Interviewer: How does an antibody grip a site that sets greasy helical side chains beside arginines and carboxylates? Our target is an ArsR/SmtB family transcription factor from Hyphomicrobiales.

Its sequence is: MANETSPTPKQDVDGAVAIFTALADPARLRLLVHMARGEAAVSDLAVATGGRLTTVSARLRVLLSARLVARRRDGRSVLYRLADAHVLMLVSNALDHARETRRP

The starting Fv is: VH: DVQLVESGGGLVQPGGSRKLSCAASGFTFSDYDMHWVRQAPEKGLEWVAYINDKGDMKYYADTVKGRFTISRDNPKNTLFLQMTSLRSEDTAMYYCARNGTYAPQPGSGMGVWGAGTTVTVSS VL: DIQLTQSPASLAVSLGQRVTISCRASESVYKYLMENLQWYQQKPGQPPKLLIYAASNLASGVPARFSGSGSGTDFSLNIHPVEEDDIAMYFCQQHNFETSTFGGGTKLEIK

Co-folded model of the target and the binder:
């Protein structure tokens, strides 16, 4: 197992920090949670989160840059989704852990 | 037209090997997670294997683990199931199935199915 | 491993009546922020057809007389009103990447 004999490359640590930085915002995290249920247009996400279209678009740009979401064109609409299964697992695990620590 | 077409079935002896193919058309194959599901004659459905869109995440039912390998060739829009050490209980119709929406939604279900290909394991 | 138990194994009803099919999981199927429980219809000689995904979402092209409900471990498929086209086998299914399990199936017939 190559990784068991080598330290984690600095590039991988920096990449992970960028991902956590993009996640360290309640509004962006809420967008990811909604997209966990399926792909969505900016207008759908704006309705779901109570945000303005321009604000939601700016948040999606940050998530896209961090490779946490992907997009595709469907006719005149652009649809966003979680980038892959790893992102879904990451977001879900964080929320599950947070729920566990809130038990009085 | 969204379509999945399985091939490679047939009669094979116990202990033998067979590779199934599933040709995809009408959608962007590389955007979807894929499955193999089988159904023995007059029996229920049994999930066999899962592979994610990139092909770097694979999972198998315990009944086939170590004997079957799922793989995909995204440039050729093809899903594969390599079967080895075949047993009589592997006799079934084998279906190729696609997630109902773009990956990575396990809860989206299997929205597109092929017609299946039959594998018969018999002396 | 999550086991799914469907009931009843078979039933026969009159046209226009309500059918409820139950699926019970051996442990919660809530994972990855949703209920990972699907329902499929299968007619003889055909592949399965997705009816309901994520417990309660109607798949595209499926008539509104089909509905799904439930959470955690207890789920139901409801058909109302039942039509002749509904004669089929029905399967529940869970999938969480690592495993996928189908229930044993329920055969629906019309009296």
């Amino acid at each position: 197992m190559a990784n068991e004999t080598s330290p984690t490359p600095k590039q991988d640590v920096d990449g992970a920090v960028a991902i956590f930085t993009a996640l360290a915002d309640p509004a962006r995290l809420r967008l990811l949670v909604h997209m966990a249920r399926g792909e969505a247009a900016v207008s759908d996400l704006a309705v779901a989160t109570g945000g303005r279209l321009t604000t939601v678009s700016a948040r999606l740009r940050v998530l896209l840059s961090a490779r946490l979401v992907a997009r595709r064109r469907d006719g005149r609409s652009v649809l966003y989704r979680l980038a892959d299964a790893h992102v879904l697992m990451l977001v879900s695990n964080a929320l599950d852990h947070a729920r566990e620590t809130r038990r009085p | 037209d969204v379509q999945l077409v399985e091939s490679g079935g047939g009669l094979v002896q116990p202990g033998g090997s067979r590779k199934l193919s599933c040709a995809a058309s009408g959608f962007t194959f590389s955007d979807y997670d894929m499955h193999w599901v089988r159904q023995a004659p007059e029996k229920g459905l049994e999930w066999v294997a899962y592979i994610n869109d990139k092909g770097d995440m694979k999972y198998y039912a315990d009944t086939v683990k170590g004997r079957f390998t799922i793989s995909r060739d995204n440039p050729k829009n093809t899903l594969f199931l390599q079967m080895t050490s075949l047993r009589s209980e592997d006799t079934a119709m084998y279906y190729c199935a696609r997630n109902g929406t773009y990956a990575p939604q396990p809860g989206s279900g299997m929205g597109v199915w092929g017609a299946g290909t039959t594998v018969t394991v018999s002396s | 491993d999550i086991q799914l138990t469907q009931s009843p194994a078979s039933l026969a009803v009159s046209l226009g009546q309500r059918v409820t099919i139950s699926c019970r999981a051996s442990e919660s199927v809530y994972k990855y922020l949703m209920e990972n429980l699907q329902w499929y219809q299968q007619k003889p000689g055909q592949p399965p057809k997705l009816l309901i995904y994520a417990a309660s979402n109607l798949a595209s092209g499926v008539p509104a007389r089909f509905s799904g409900s439930g959470s955690g471990t207890d789920f139901s498929l409801n058909i109302h009103p039942v039509e002749e086209d509904d004669i089929a086998m029905y399967f529940c299914q869970q999938h969480n990447f690592e495993t996928s399990t189908f229930g044993g199936g329920t055969k629906l017939e019309i009296k």

Designer: It has to cover the nonpolar surface while accommodating the charges. Target V33, A36, L88, M89 and L95 supply the grease, and E39, R37, R72, R81 and D84 the charge. Numbering is sequential along each chain; binder residues are marked heavy or light, and the rest are the target's. All structures and effects on binding here come from a prediction model, not from measurement.

Interviewer: The first round is heavy G100E + Q105V. The glycine has no steady contact, while the glutamine hydrogen-bonds to the A36 backbone and lies against R37.

Designer: Predicted binding is improved, and this becomes the incumbent. The glutamate makes no steady contact and the valine only grazes A36, R37 and G38, but heavy D31 now packs on R81 and heavy K54 on D84. The loop may sit better, through either substitution.

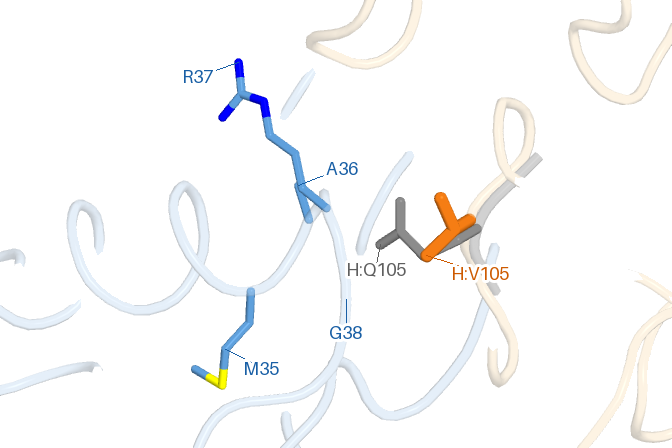
Heavy Q105V beside target A36, R37 and G38, with the old side chain gray, the new orange and the target blue. The close-ups each come from a single predicted structure, whose polar contacts are dashed; the text goes by what most predictions agree on, which may be fewer bonds.

Interviewer: What about light Y32I + F97V? Both rings rest on L88 and M89, and the phenylalanine also on A85.

Designer: That ranks far lower, with no reliable pose. Smaller branched side chains probably cannot cover the helix as the rings do.

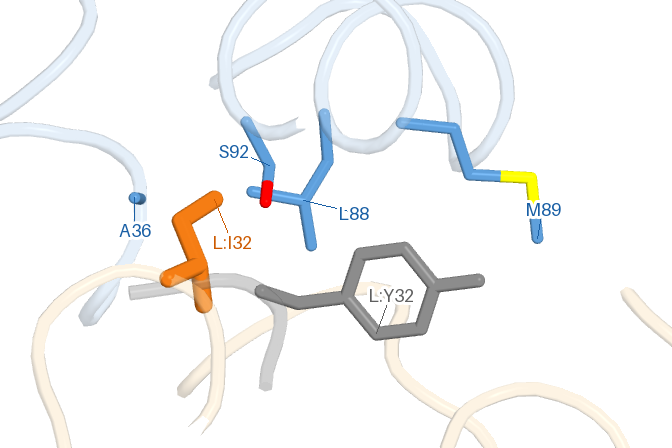
Light Y32I, laid onto the earlier pose, near target L88, M89 and S92.

Interviewer: Next is heavy M57Q + P104K + V105D. The methionine covers A85, H86 and M89, the proline covers L82, D84 and A85, and the valine skims A36 through G38.

Designer: It is predicted to be very harmful, and the model cannot place the antibody confidently. Putting polar and charged groups against largely nonpolar surface is a plausible cause.

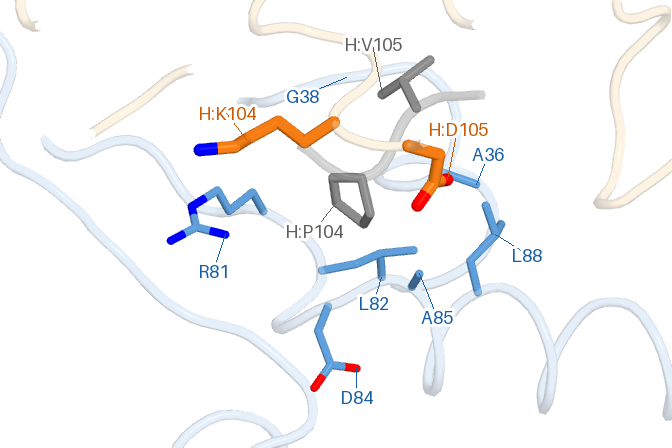
Heavy P104K + V105D near target A36, G38, L82, D84 and A85.

Interviewer: And heavy M57A with light L33V + E98G? Besides the methionine, that changes a leucine touching V33, A36 and L95, with a backbone bond to R37, and a glutamate grazing M89.

Designer: It is far inferior by the score, without a trustworthy pose. All three side chains shrink, so lost packing may be responsible.

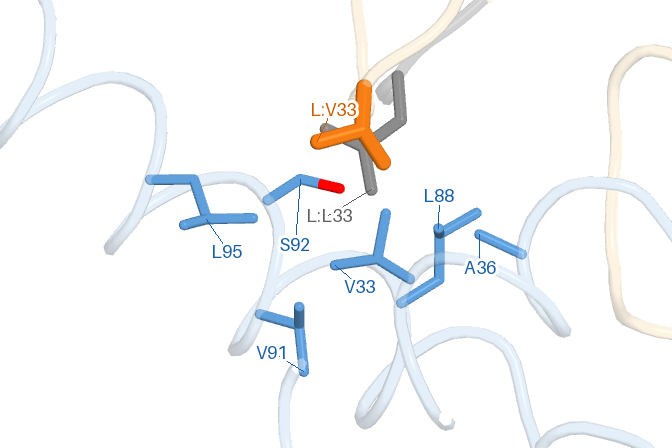
Light L33V near target V33, A36 and L95.

Interviewer: How about heavy M57W + V105T + P106L? The first two touch what we just described, and this proline sits on L88.

Designer: Predicted binding is sharply reduced, again with no dependable pose. Tryptophan could crowd the helix, or losing proline could loosen the loop; the causes cannot be separated.

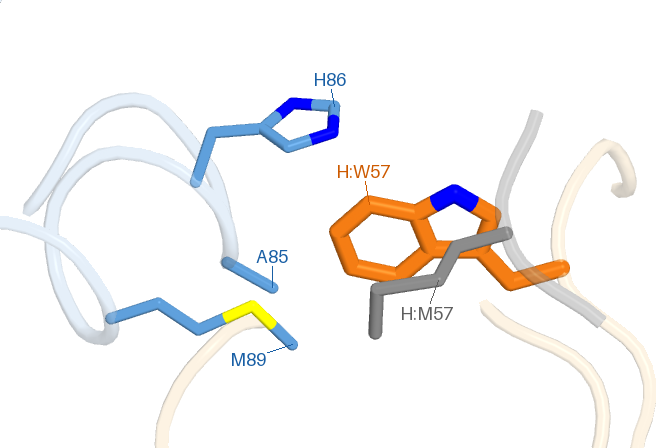
Heavy M57W beside target A85, H86 and M89.

Interviewer: Take heavy D31N + P106Y. The aspartate forms a salt bridge with R81, and the proline rests on L88.

Designer: The pair ranks much lower. Tyrosine still reaches L88, but asparagine has no steady partner, and packing is lost on D84, A85 and A36. The larger ring may displace its neighbours just as the charge pair disappears.

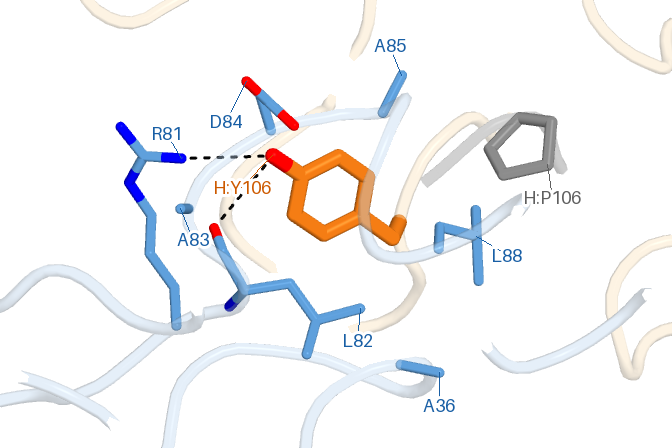
Heavy P106Y near target A85 and L88, with the old binder laid onto the new pose.

Interviewer: Then heavy P104I + P106A, replacing the prolines on L82, D84, A85 and L88?

Designer: The prediction is strongly deleterious. Isoleucine keeps the old contacts and adds L88, which alanine hardly reaches, while heavy D31 loses R81. I infer that the prolines hold a loop shape that extra contact cannot replace.

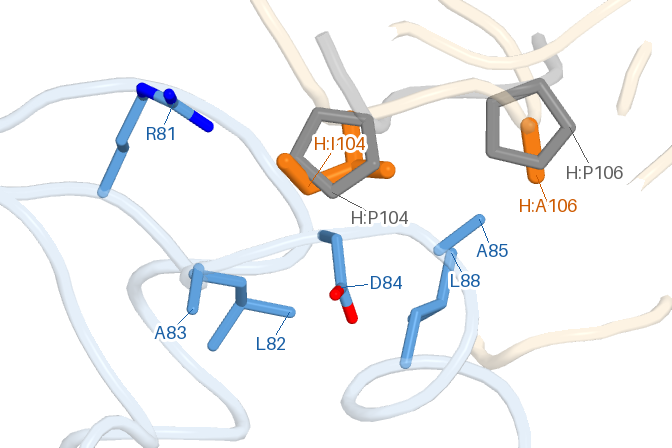
Heavy P104I + P106A against target L82, D84, A85 and L88.

Interviewer: Now heavy D31Q with light L33V. The aspartate pairs with R81; the leucine touches V33, A36, L95 and the R37 position.

Designer: Predicted binding is essentially unchanged, so the incumbent stays. Glutamine packs on R81 without a salt bridge. Valine keeps A36 and the backbone bond to R37, and light Y32 gains S92. Valine's tolerance here suggests that the earlier drop involved heavy M57A or light E98G.

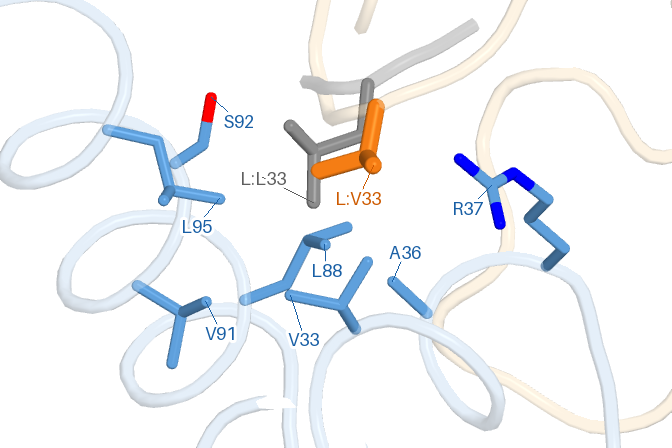
Light L33V near target V33, A36, R37 and L95.

Interviewer: What of heavy V105Q with light M34Q? Both old residues brush A36, the valine also R37 and G38.

Designer: They are predicted to be very harmful, leaving the pose uncertain. Such light contacts explain little. The starting design has that heavy glutamine, which casts suspicion on light M34Q or the combination.

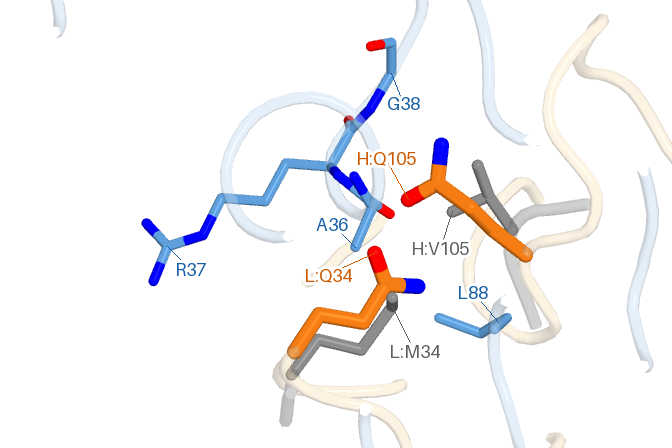
Heavy V105Q and light M34Q near target A36, R37 and G38.

Interviewer: Consider heavy Y102H with light E98F. The tyrosine lies against E39, R72 and R81 and hydrogen-bonds to R72; the glutamate grazes M89.

Designer: This ranks lower. Histidine hydrogen-bonds to both E39 and R72, and phenylalanine packs on M89, but heavy M57 loses M89 and heavy K54 its packing on D84. The new ring may displace the methionine.

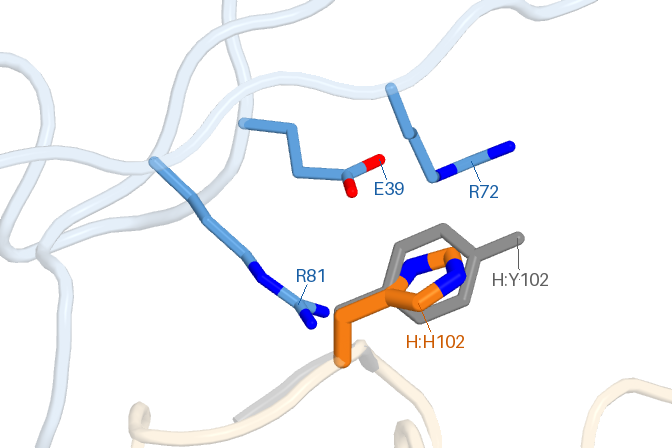
Heavy Y102H among target E39, R72 and R81.

Interviewer: And light Y32K + L33A, where tyrosine covers L88 and M89, and leucine covers V33, A36 and L95?

Designer: Predicted binding is greatly reduced, and no convincing pose emerges. A charge and a lone methyl probably make poor cover for that hydrophobic patch.

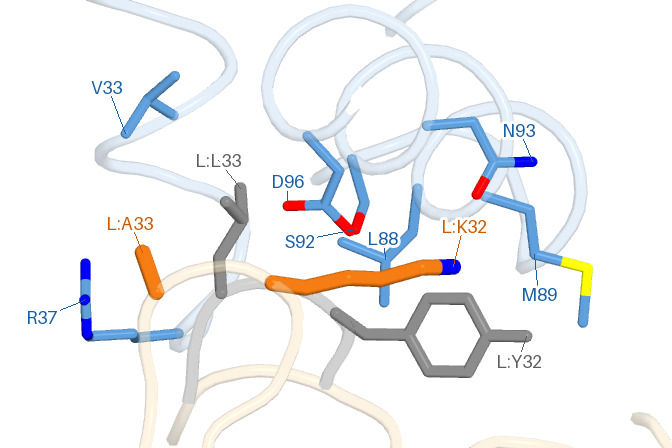
Light Y32K + L33A, laid onto the earlier pose, near target V33, L88 and M89.

Interviewer: Next, heavy D31Q + Y102R. Both old residues contact R81, and the tyrosine also E39 and R72.

Designer: This is superior by the score and becomes the incumbent. Arginine forms a salt bridge with E39 and packs on R72 despite their like charges. Glutamine only skims R72 and R81, while the heavy A103 backbone bonds to R81. Since heavy D31Q appeared in a neutral round, arginine is the likelier contributor, though it is not isolated.

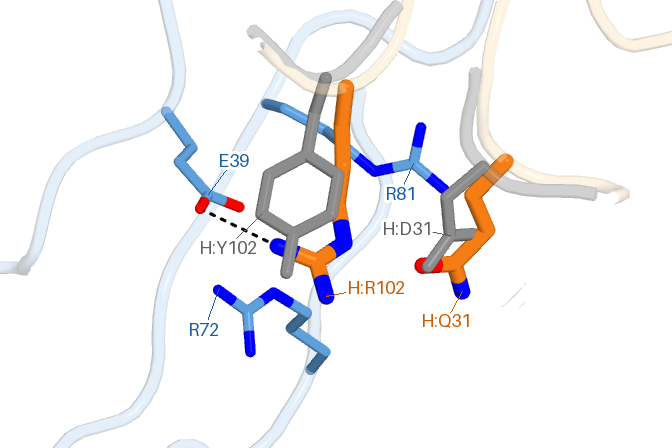
Heavy D31Q + Y102R near target E39, R72 and R81.

Interviewer: What about heavy R102P + V105L? The arginine engages E39 and R72, and the valine now packs on R37.

Designer: Predicted binding is reduced. Leucine keeps R37, but proline merely rests against E39, and heavy K54 loses packing on D84. The missing salt bridge is a likely cost.

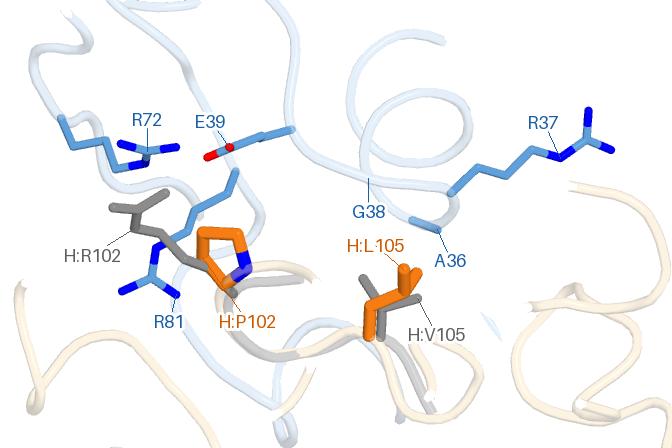
Heavy R102P + V105L near target R37, E39 and R72.

Interviewer: Take heavy K54N with light Y32D. The lysine pairs with D84, and the tyrosine covers L88 and M89.

Designer: It ranks far lower. Asparagine finds no steady contact; aspartate keeps L88 and bonds to S92 but leaves M89. Contacts with R81 and A36 slip too. One new hydrogen bond seems poor payment for a salt bridge and an aromatic ring.

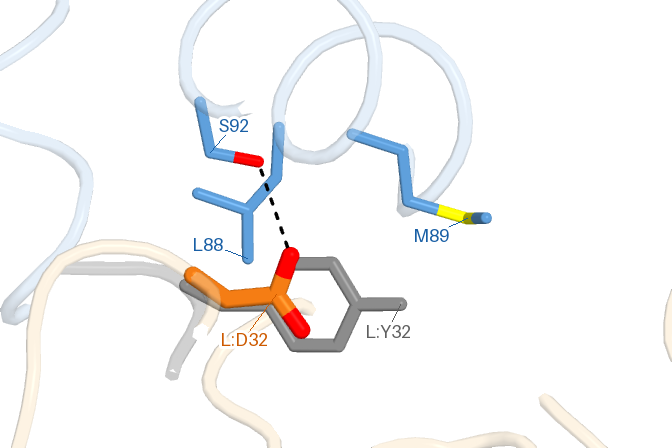
Light Y32D beside target L88, M89 and S92.

Interviewer: Then heavy R102K with light Y32M + L33G? They replace the partner of E39, the ring on L88 and M89, and the leucine on V33, A36, S92 and L95.

Designer: The set is predicted to be deleterious. Lysine stays near R72 without bridging to E39. Methionine spreads onto V33, A36, V91 and S92, perhaps partly filling in for leucine, while glycine offers only a backbone bond to R37. New polar contacts with H86 and D96 apparently do not compensate.

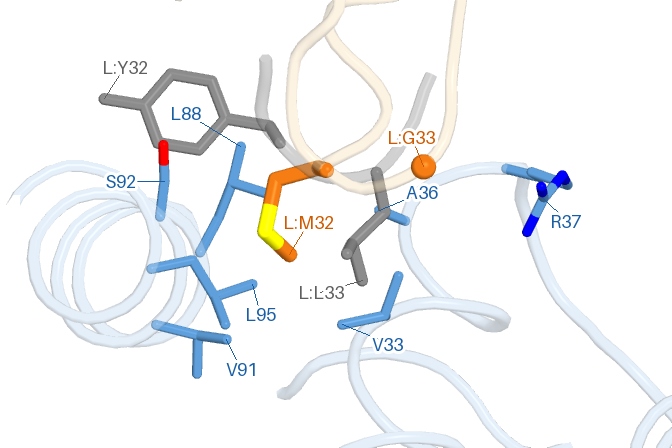
Light Y32M + L33G near target V33, A36, L88 and S92, with the old binder laid onto the new pose.

Interviewer: And light Y32Q + L33I, replacing that same ring and leucine on the helical patch?

Designer: They are much inferior by the score. Isoleucine retains V33, A36 and L95, while glutamine touches L88 and S92 but misses M89. Losing the ring is my likeliest explanation, even with added contacts elsewhere.

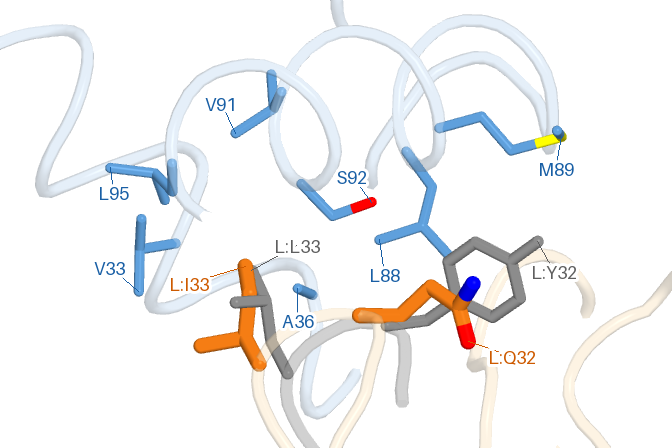
Light Y32Q + L33I near target V33, A36, L88, M89 and L95.

Interviewer: Now heavy Q31D + N52T + N99P. The glutamine skims R72 and R81, and neither asparagine has a steady contact.

Designer: Predicted binding is improved, giving a new incumbent. Aspartate restores the R81 salt bridge and adds a backbone hydrogen bond. Threonine grazes A85, and proline, with no steady contact, may stiffen the loop. Heavy D56 gains H86 and light M34 gains R37, though heavy K54 loses some packing. No single substitution can take the credit.

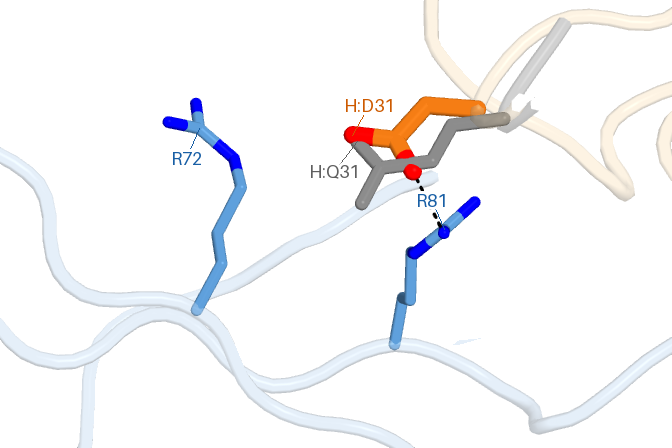
Heavy Q31D beside target R72 and R81.

Interviewer: How about heavy A103V + V105I + P106G? The alanine's backbone bonds to R81, the valine packs on R37, and the proline on L88.

Designer: That is predicted to be very harmful. The new valine only brushes R81 and L82, without the backbone bond, and isoleucine and glycine make no steady contact. Added bulk and flexibility probably disturb the loop.

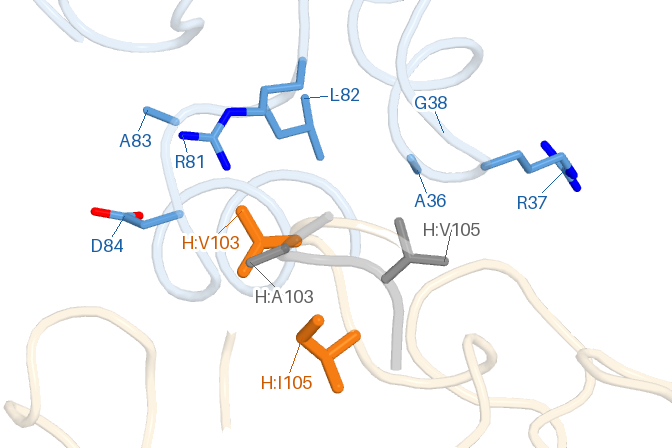
Heavy A103V + V105I near target R37, R81 and L82.

Interviewer: Which design ranks highest overall?

Designer: The one carrying heavy N52T + N99P + G100E + Y102R + Q105V, with heavy D31 restored and the light chain untouched. It ranks far higher than the start, and its predicted interface is confident.

Its sequence is: VH: DVQLVESGGGLVQPGGSRKLSCAASGFTFSDYDMHWVRQAPEKGLEWVAYITDKGDMKYYADTVKGRFTISRDNPKNTLFLQMTSLRSEDTAMYYCARPETRAPVPGSGMGVWGAGTTVTVSS VL: DIQLTQSPASLAVSLGQRVTISCRASESVYKYLMENLQWYQQKPGQPPKLLIYAASNLASGVPARFSGSGSGTDFSLNIHPVEEDDIAMYFCQQHNFETSTFGGGTKLEIK

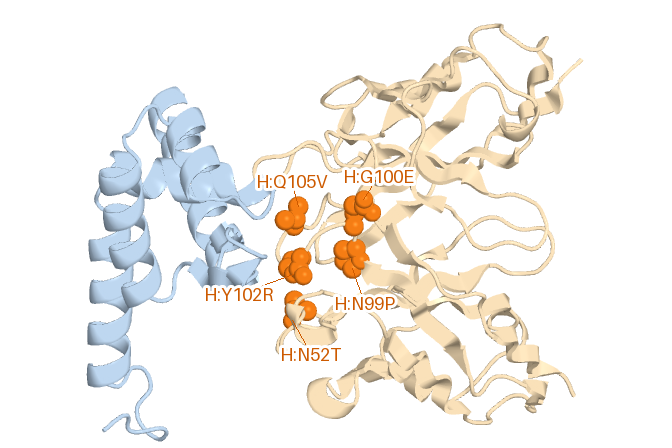
The final complex, with the target pale blue, the binder pale orange and side chains that differ from the start as orange spheres.

Interviewer: So what does this target want from a binder?

Designer: The predictions favor hydrophobic cover on the helices: aromatic light Y32 and F97 over L88 and M89, heavy M57 over A85, H86 and M89, and an aliphatic residue at light 33 against A36. Around that they favor matched charges, with heavy D31 facing R81, heavy K54 facing D84 and heavy R102 reaching E39, although glutamine is tolerated at heavy 31. In the heavy loop they favor small A103 bonding through its backbone to R81, V105 against R37, and prolines at 104 and 106.

They disfavor putting polar or charged residues on the hydrophobic patch, stripping its aromatic cover, or replacing those prolines, even when new contacts appear. Because the substitutions come in groups, these preferences are firmer for regions than for any single position.